Recognition of a hemerythrin-like protein by a nanobody

A helical surface rich in arginine, with tryptophan and methionine exposed among the charges, asks a binder to cover nonpolar groups while leaving the neighbouring cations paired or solvated. This was the problem posed by a site on a hemerythrin-like domain-containing protein from Sphingomonas. All structures and binding outcomes described here were computed, not measured.

Target sequence: MKTDAALRILSGHQDRILAHLASDRALLAAEGEGARPALATRRWMLARLLREYQLFKHVEIFDPALAQGDRLGVAARLKARCTAIGESFAAYIACWSSAAIDGRWSDYAAATQRMFDALARHVVEERRAIDTLLAGVERIERPGPRCAPGGSLTRVPPTSSSFPRLAPIRAPG

Starting nanobody: QVQLQESGGGLVQAGGSLRLSCAVSGITVSSNFMYWYRQAPGKQRELVAIIPPDGSTAYADSAKGRFTISRDNTKNTVYLQMDNLKPEDTAVYYCNAEVRQTDYWGQGTQVTVSS

Co-folded model of the target and the binder:
């Protein structure tokens, strides 16, 4: 996939996640505990958006960069950050089932704000880091290893009309 | 083999309604996360609605209040009721099933909303 197309698709994923978080924050601010029923179901929307974003990044950005040698370890570090935030989100979901919120709204609301802040920061910071990663690859032919196996870039999934098979959001292995 | 078949698309005037159907075979709709997506020309496919196994539903902001996802477990079918349609709802609508770590997609059904 060409760099410009990948960045457009990446931006689309990021915009959808940030918009979702902004809507949930606004709901929480306007309704307080009254937001609980909506937030309980909207978490599945957020989980699905995050899964699609994670799958796209690993397939289209991180894995190709690693296959090309990842000169400064940038793709490896970004992949590790993605794993860490994914684990944090999974733990948040597991901790805050509907029954667990009963009688503990204040704790839930605080944890939710921290999780939303962490997700928003992750998405914004990752956008900038991926821009730098892709710009660096284009600008610099490095003296370091470039022994790419034949066909590694041809595994990049192809079209705007379909997604590759998507996995549920989980910590990468 | 998991298969999804959408139907019920068509041409409708703004303000009108359509009900999309997704007939599913190979899995049980009540045991899996089921989704509706749409893709307008020149745009990325976007998530519209979710129905999880527990039946709680969630919607994209653009669909909330106008669209309703539901299922009929006897017919193993998922529906998208779309009311108060607008020209910006014009898209190919896709049914999607998440089974373990694999996504299955229907062929899509065209919805065209004229002003």
């Amino acid at each position: 996939m060409k760099t410009d197309a990948a960045l457009r698709i990446l931006s689309g994923h990021q915009d959808r996640i940030l918009a979702h978080l902004a809507s949930d924050r606004a709901l929480l601010a306007a309704e307080g505990e009254g937001a609980r029923p909506a937030l309980a179901t909207r978490r599945w929307m957020l989980a699905r958006l995050l899964r699609e974003y994670q799958l796209f990044k690993h397939v289209e950005i991180f894995d190709p960069a690693l296959a090309q040698g990842d000169r400064l370890g940038v793709a490896a570090r970004l992949k590790a950050r993605c794993t860490a935030i994914g684990e944090s989100f999974a733990a948040y979901i597991a901790c805050w089932s509907s029954a667990a919120i009963d009688g503990r709204w204040s704790d839930y609301a605080a944890a939710t704000q921290r999780m939303f802040d962490a997700l928003a920061r992750h998405v914004v910071e990752e956008r900038r880091a991926i821009d730098t990663l892709l710009a660096g690859v284009e600008r610099i032919e490095r003296p370091g290893p470039r022994c790419a196996p034949g066909g590694s870039l041809t595994r990049v999934p192809p079209t705007s009309s379909s997604f590759p098979r998507l996995a549920p959001i989980r910590a990468p292995g | 083999q998991v298969q999804l078949q959408e139907s019920g698309g068509g041409l409708v005037q703004a303000g009108g309604s359509l009900r999309l159907s997704c007939a599913v075979s190979g899995i049980t709709v009540s045991s899996n996360f089921m989704y509706w997506y749409r893709q307008a020309p020149g745009k990325q496919r976007e998530l519209v609605a979710i129905i999880p196994p527990d039946g709680s539903t969630a919607y994209a902001d653009s669909a909330k209040g106008r669209f309703t996802i539901s299922r009929d477990n006897t017919k193993n079918t998922v529906y998208l009721q779309m009311d108060n349609l607008k020209p910006e709802d014009t898209a190919v609508y896709y049914c999607n099933a998440e089974v373990r770590q694999t996504d299955y997609w229907g062929q899509g059904t065209q919805v065209t909303v004229s002003s």

Numbering runs sequentially along each chain and follows no antibody scheme. At the start, binder residues F33, L47, I50, P52 and A58 covered target T41, W44 and M45. Binder Y35, Y37, N96, E98 and D103 surrounded target R48, with the two acids also reaching R51. Each trial made one edit to the baseline, the best design so far.

The first trial, P52I in CDR2, was predicted to be severely damaging. The binder's proline had rested against target W44, and the isoleucine variant could not be placed reliably. Exchanging a rigid ring for a branched side chain may have unsettled the loop in this sequence context.

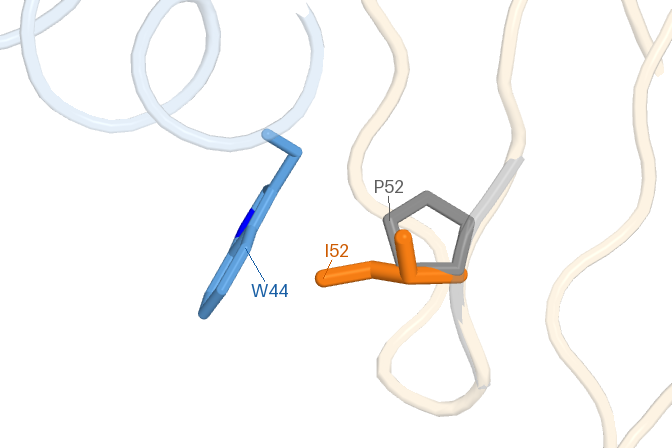
P52I near target W44, overlaid on the baseline pose, with the old side chain gray, the new one orange and target residues blue. Throughout, dashed lines are the polar contacts of just the one model drawn; the text goes by what most predictions agree on, which may be fewer bonds.

A58M, also in CDR2, was expected to hurt. Alanine had fitted against target T41 and M45, whereas methionine met R43 and W44 in a different binding arrangement. The longer side chain probably lacked room in the original one.

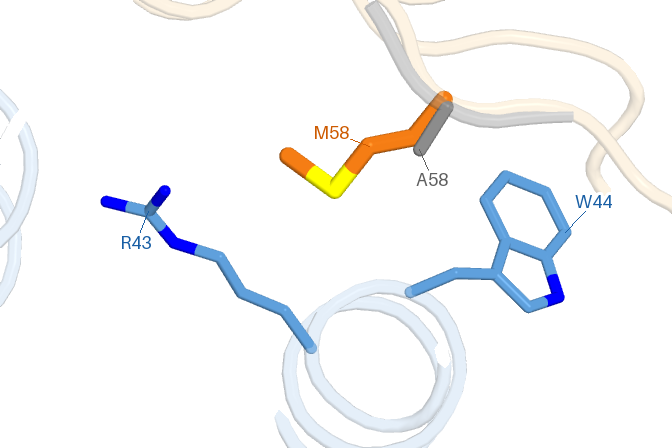
A58M with target R43 and W44, the old binder overlaid on the new pose.

In CDR3, D103Q was predicted to be strongly deleterious. The aspartate had formed salt bridges with target R48 and R51, and no dependable pose emerged without it. Glutamine can form hydrogen bonds but lacks the negative charge that these arginines probably required.

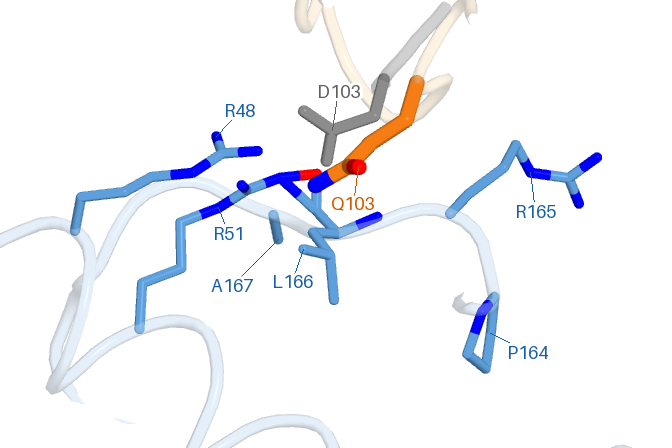
D103Q on the baseline pose, with target residues including R48 and R51.

The neighbouring edit T102E was expected to hurt badly. Threonine had made no persistent target contact, yet the variant had no convincing placement. The contacts did not explain this, although it showed that an added acid need not suit a basic surface.

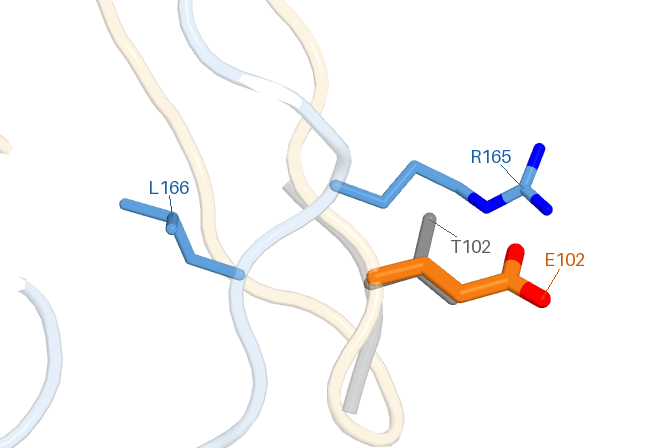
T102E on the baseline pose, beside target R165 and L166.

At the same position, T102P was predicted to be highly damaging. Again there was no steady contact to lose and no reliable complex. Proline removes a backbone NH and restricts the chain, so it may have distorted the loop that presented binder D103.

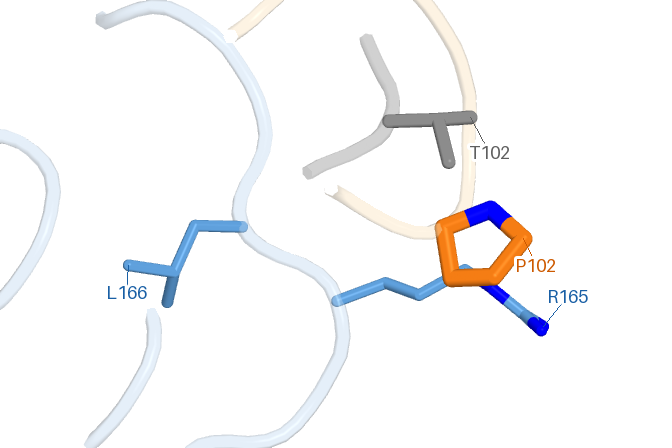
T102P on the baseline pose, beside target R165 and L166.

R100V in CDR3 was predicted to be neutral and was not kept. The pose shifted, but neither side chain engaged the target consistently. Removing a positive charge apparently mattered little at a position outside the contact surface.

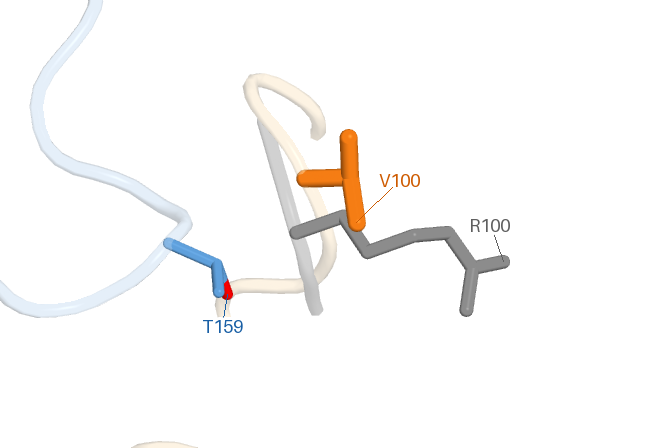
R100V with target T159.

For E98W in CDR3, the prediction was strongly deleterious. Glutamate had paired with target R48 and R51 while also lying against R51, and the variant found no trustworthy pose. Although tryptophan can stack on arginine, its bulky neutral ring seemed a poor replacement for these salt bridges.

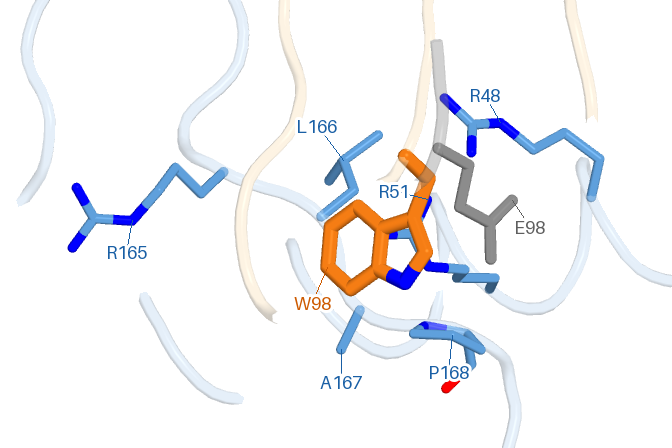
E98W on the baseline pose, with target residues including R48 and R51.

Y35G in CDR1 was expected to hurt greatly. The tyrosine had lain against target R48, and the glycine variant could not be positioned with confidence. Deleting the ring presumably removed a supporting surface for the arginine and may also have loosened the binder's backbone.

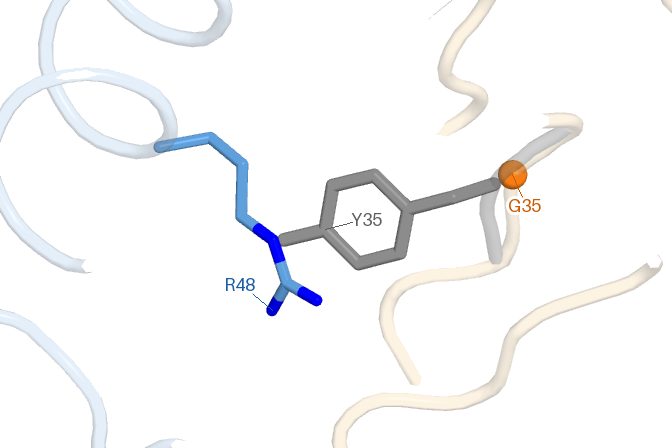
Y35G on the baseline pose, beside target R48.

D54N in CDR2 was predicted to be beneficial, and the variant became the baseline. Neither aspartate nor asparagine held a steady target contact, although the pose shifted. Exchanging the charge for an amide may have altered the loop's preferred shape, but no direct interaction accounted for the gain.

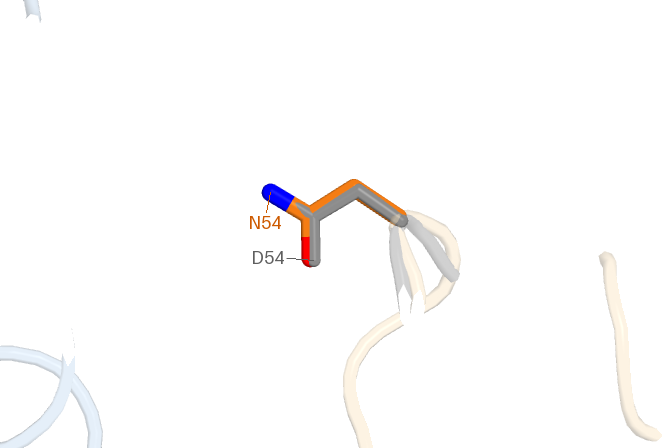
D54N, with no target residue near enough to be drawn.

On this baseline, D103A was predicted to be severely damaging. The edit removed the carboxylate that bridged target R48 and R51, leaving no reliable pose. Since both a polar amide and a small methyl group had fared poorly here, the missing charge was the likeliest common cause.

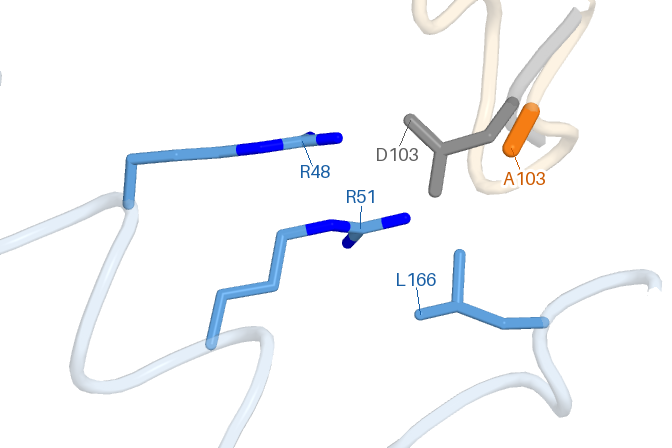
D103A on the baseline pose, with target R48, R51 and L166.

P52I, tried again with D54N present, was predicted to be advantageous, making D54N+P52I the baseline. Isoleucine lay against target W44 as proline had, but the binder shifted, adding contacts from its L47 to target L49, its S56 to target T41 and its A58 to target R42. Only D54N distinguished this variant from that of the first trial. The asparagine may have allowed CDR2 to accommodate isoleucine and settle more broadly on the helix.

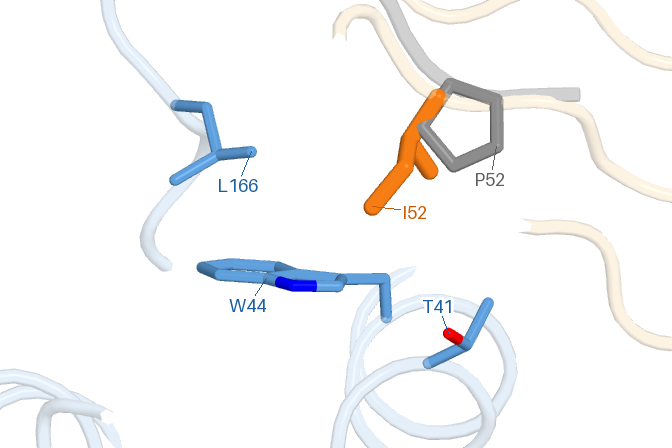
P52I with target T41, W44 and L166.

Q101D in CDR3 was predicted to be tolerated, with no gain, and the baseline stood. The glutamine's backbone had hydrogen-bonded to target R51, whereas aspartate only grazed R51 and T159 in a shifted pose. The new acid formed no salt bridge, which may be why it added nothing.

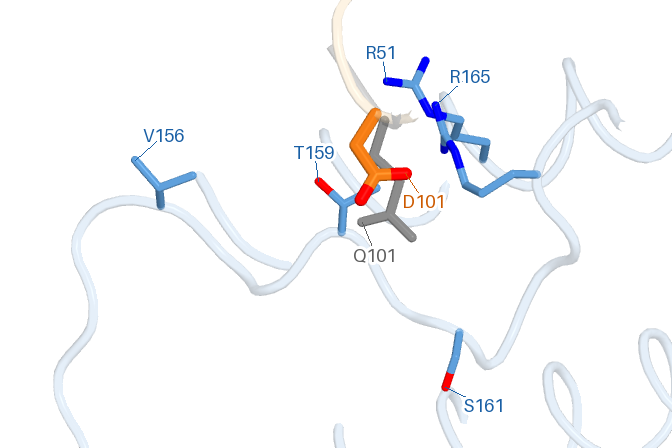
Q101D with target residues including R51, T159 and R165.

A neutral outcome was predicted for Y59F in CDR2, which was not carried forward. The hydrogen bond to target R42 survived a shift in pose. Because it came from the binder's backbone, the tyrosine hydroxyl appeared dispensable.

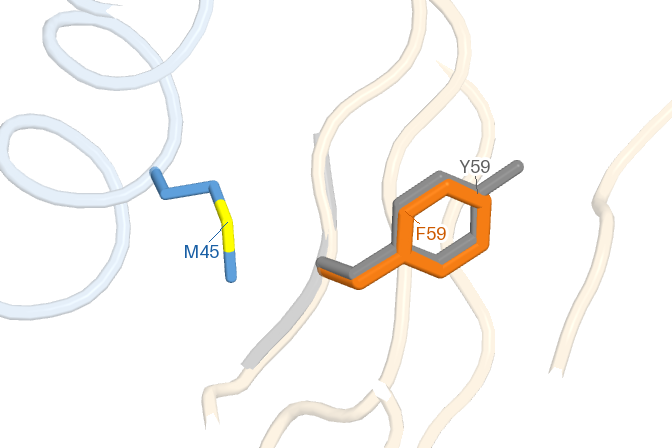
Y59F with target M45, the old binder overlaid on the new pose.

T102A was expected neither to help nor to hurt, and was set aside. Where threonine had no steady partner, alanine brushed target A167, and binder Y37 gained packing against target R48. The earlier losses here therefore probably reflected the properties of glutamate and proline more than a need for threonine, though the baseline had since changed.

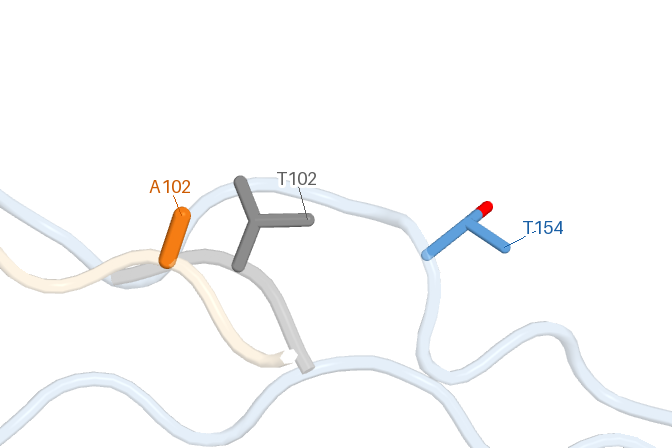
T102A with target T154.

Q101F was predicted to be deleterious. Phenylalanine leaned against R165 in a target loop, and the backbone hydrogen bond to target R51 disappeared. Aspartate had lost that bond without penalty, so the bulky nonpolar ring was the more plausible source of the cost.

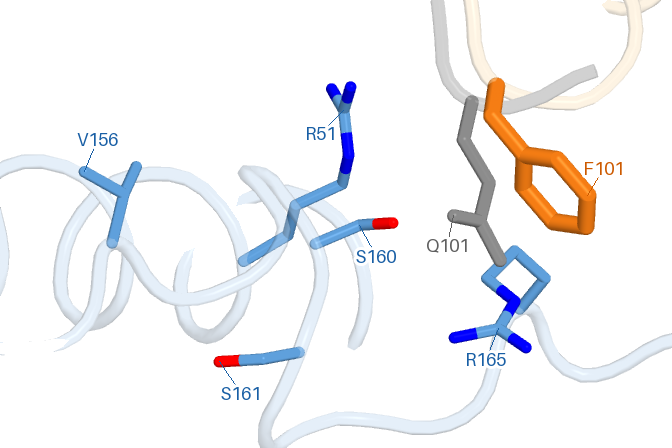
Q101F with target residues including R51 and R165.

In CDR1, Y35E was predicted to be highly damaging. The tyrosine's packing against target R48 gave way to a complex that could not be modelled reliably. Binder E98 and D103 already supplied that arginine with negative charge, and position 35 seemed to be needed for its broad surface.

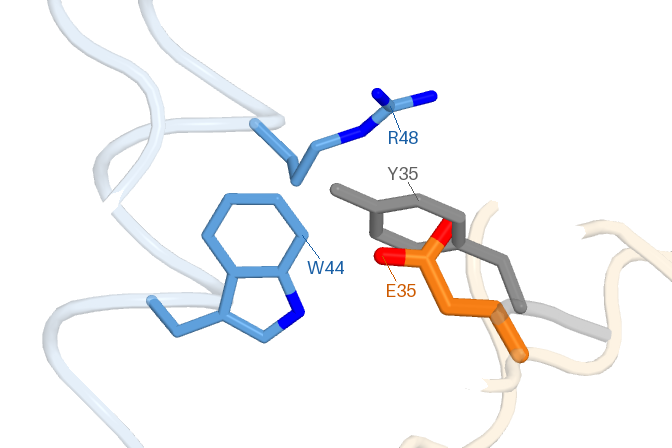
Y35E on the baseline pose, with target W44 and R48.

F33D, also in CDR1, was expected to hurt severely. Phenylalanine had rested on target W44, but aspartate found no lasting partner. As the pose shifted, binder S56 lost its contact with target T41, and binder A58 and Y59 lost theirs with target R42. The aromatic pairing may thus have helped to seat CDR2 as well.

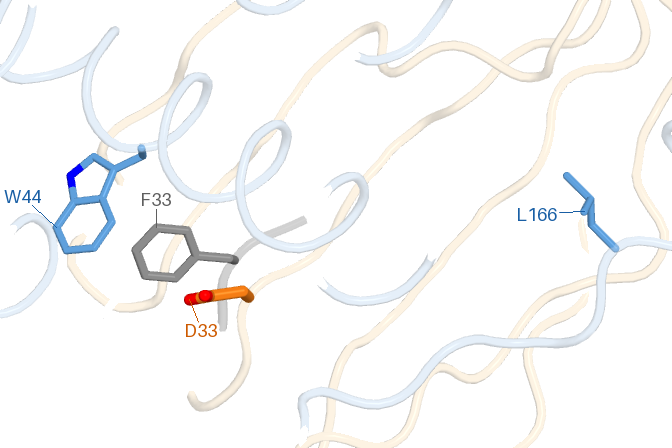
F33D with target W44 and L166.

Y35M was predicted to be deleterious, though less so than glycine or glutamate at that position. Methionine still lay against target R48, but the pose moved. Binder Q44 lost its hydrogen bond to the backbone of target R8, binder L47 left target L49, and binder E98 no longer packed against target R51. A flexible nonpolar chain apparently replaced the flat ring only in part.

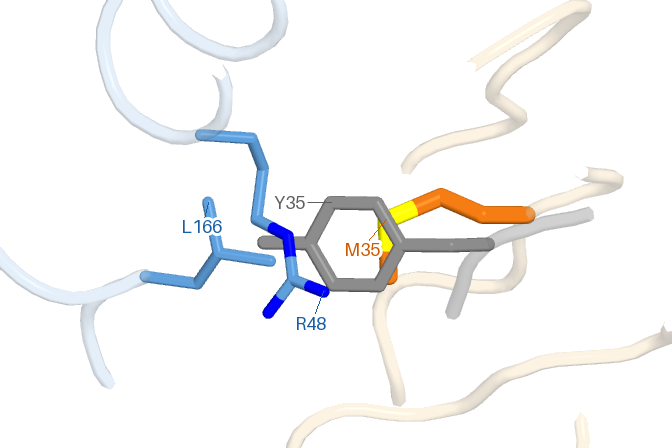
Y35M with target R48 and L166.

The best design overall was D54N+P52I. Together these edits were predicted to be strongly advantageous relative to the start, although the modelled interface carried only moderate confidence.

Final nanobody: QVQLQESGGGLVQAGGSLRLSCAVSGITVSSNFMYWYRQAPGKQRELVAIIIPNGSTAYADSAKGRFTISRDNTKNTVYLQMDNLKPEDTAVYYCNAEVRQTDYWGQGTQVTVSS

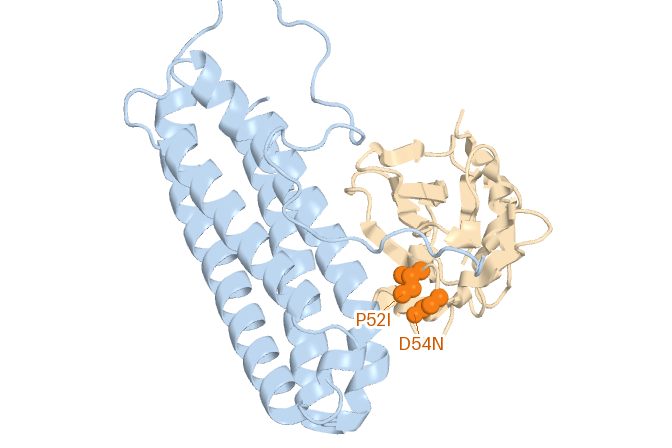
The final complex, with the target pale blue, the binder pale orange and the side chains changed by D54N+P52I as orange spheres.

The predictions favored a binder that met target R48 and R51 with carboxylates at positions 98 and 103, supported R48 with tyrosine at 35, and covered target W44 with phenylalanine at 33. In CDR2 they favored a small residue at 58, asparagine at 54 and, only alongside that asparagine, isoleucine at 52. Binder Y37, Q44, D61 and N96 supplied hydrogen bonds, and L47 and I50 nonpolar packing, but none was varied. Binder positions 59 and 100 to 102 allowed some change without benefit. The predictions disfavored removing the paired acids or the CDR1 rings, adding bulk at 58 or 101, and placing glutamate or proline at 102. Despite the target's many arginines, no added acid was expected to help: negative charge was favored where it formed salt bridges.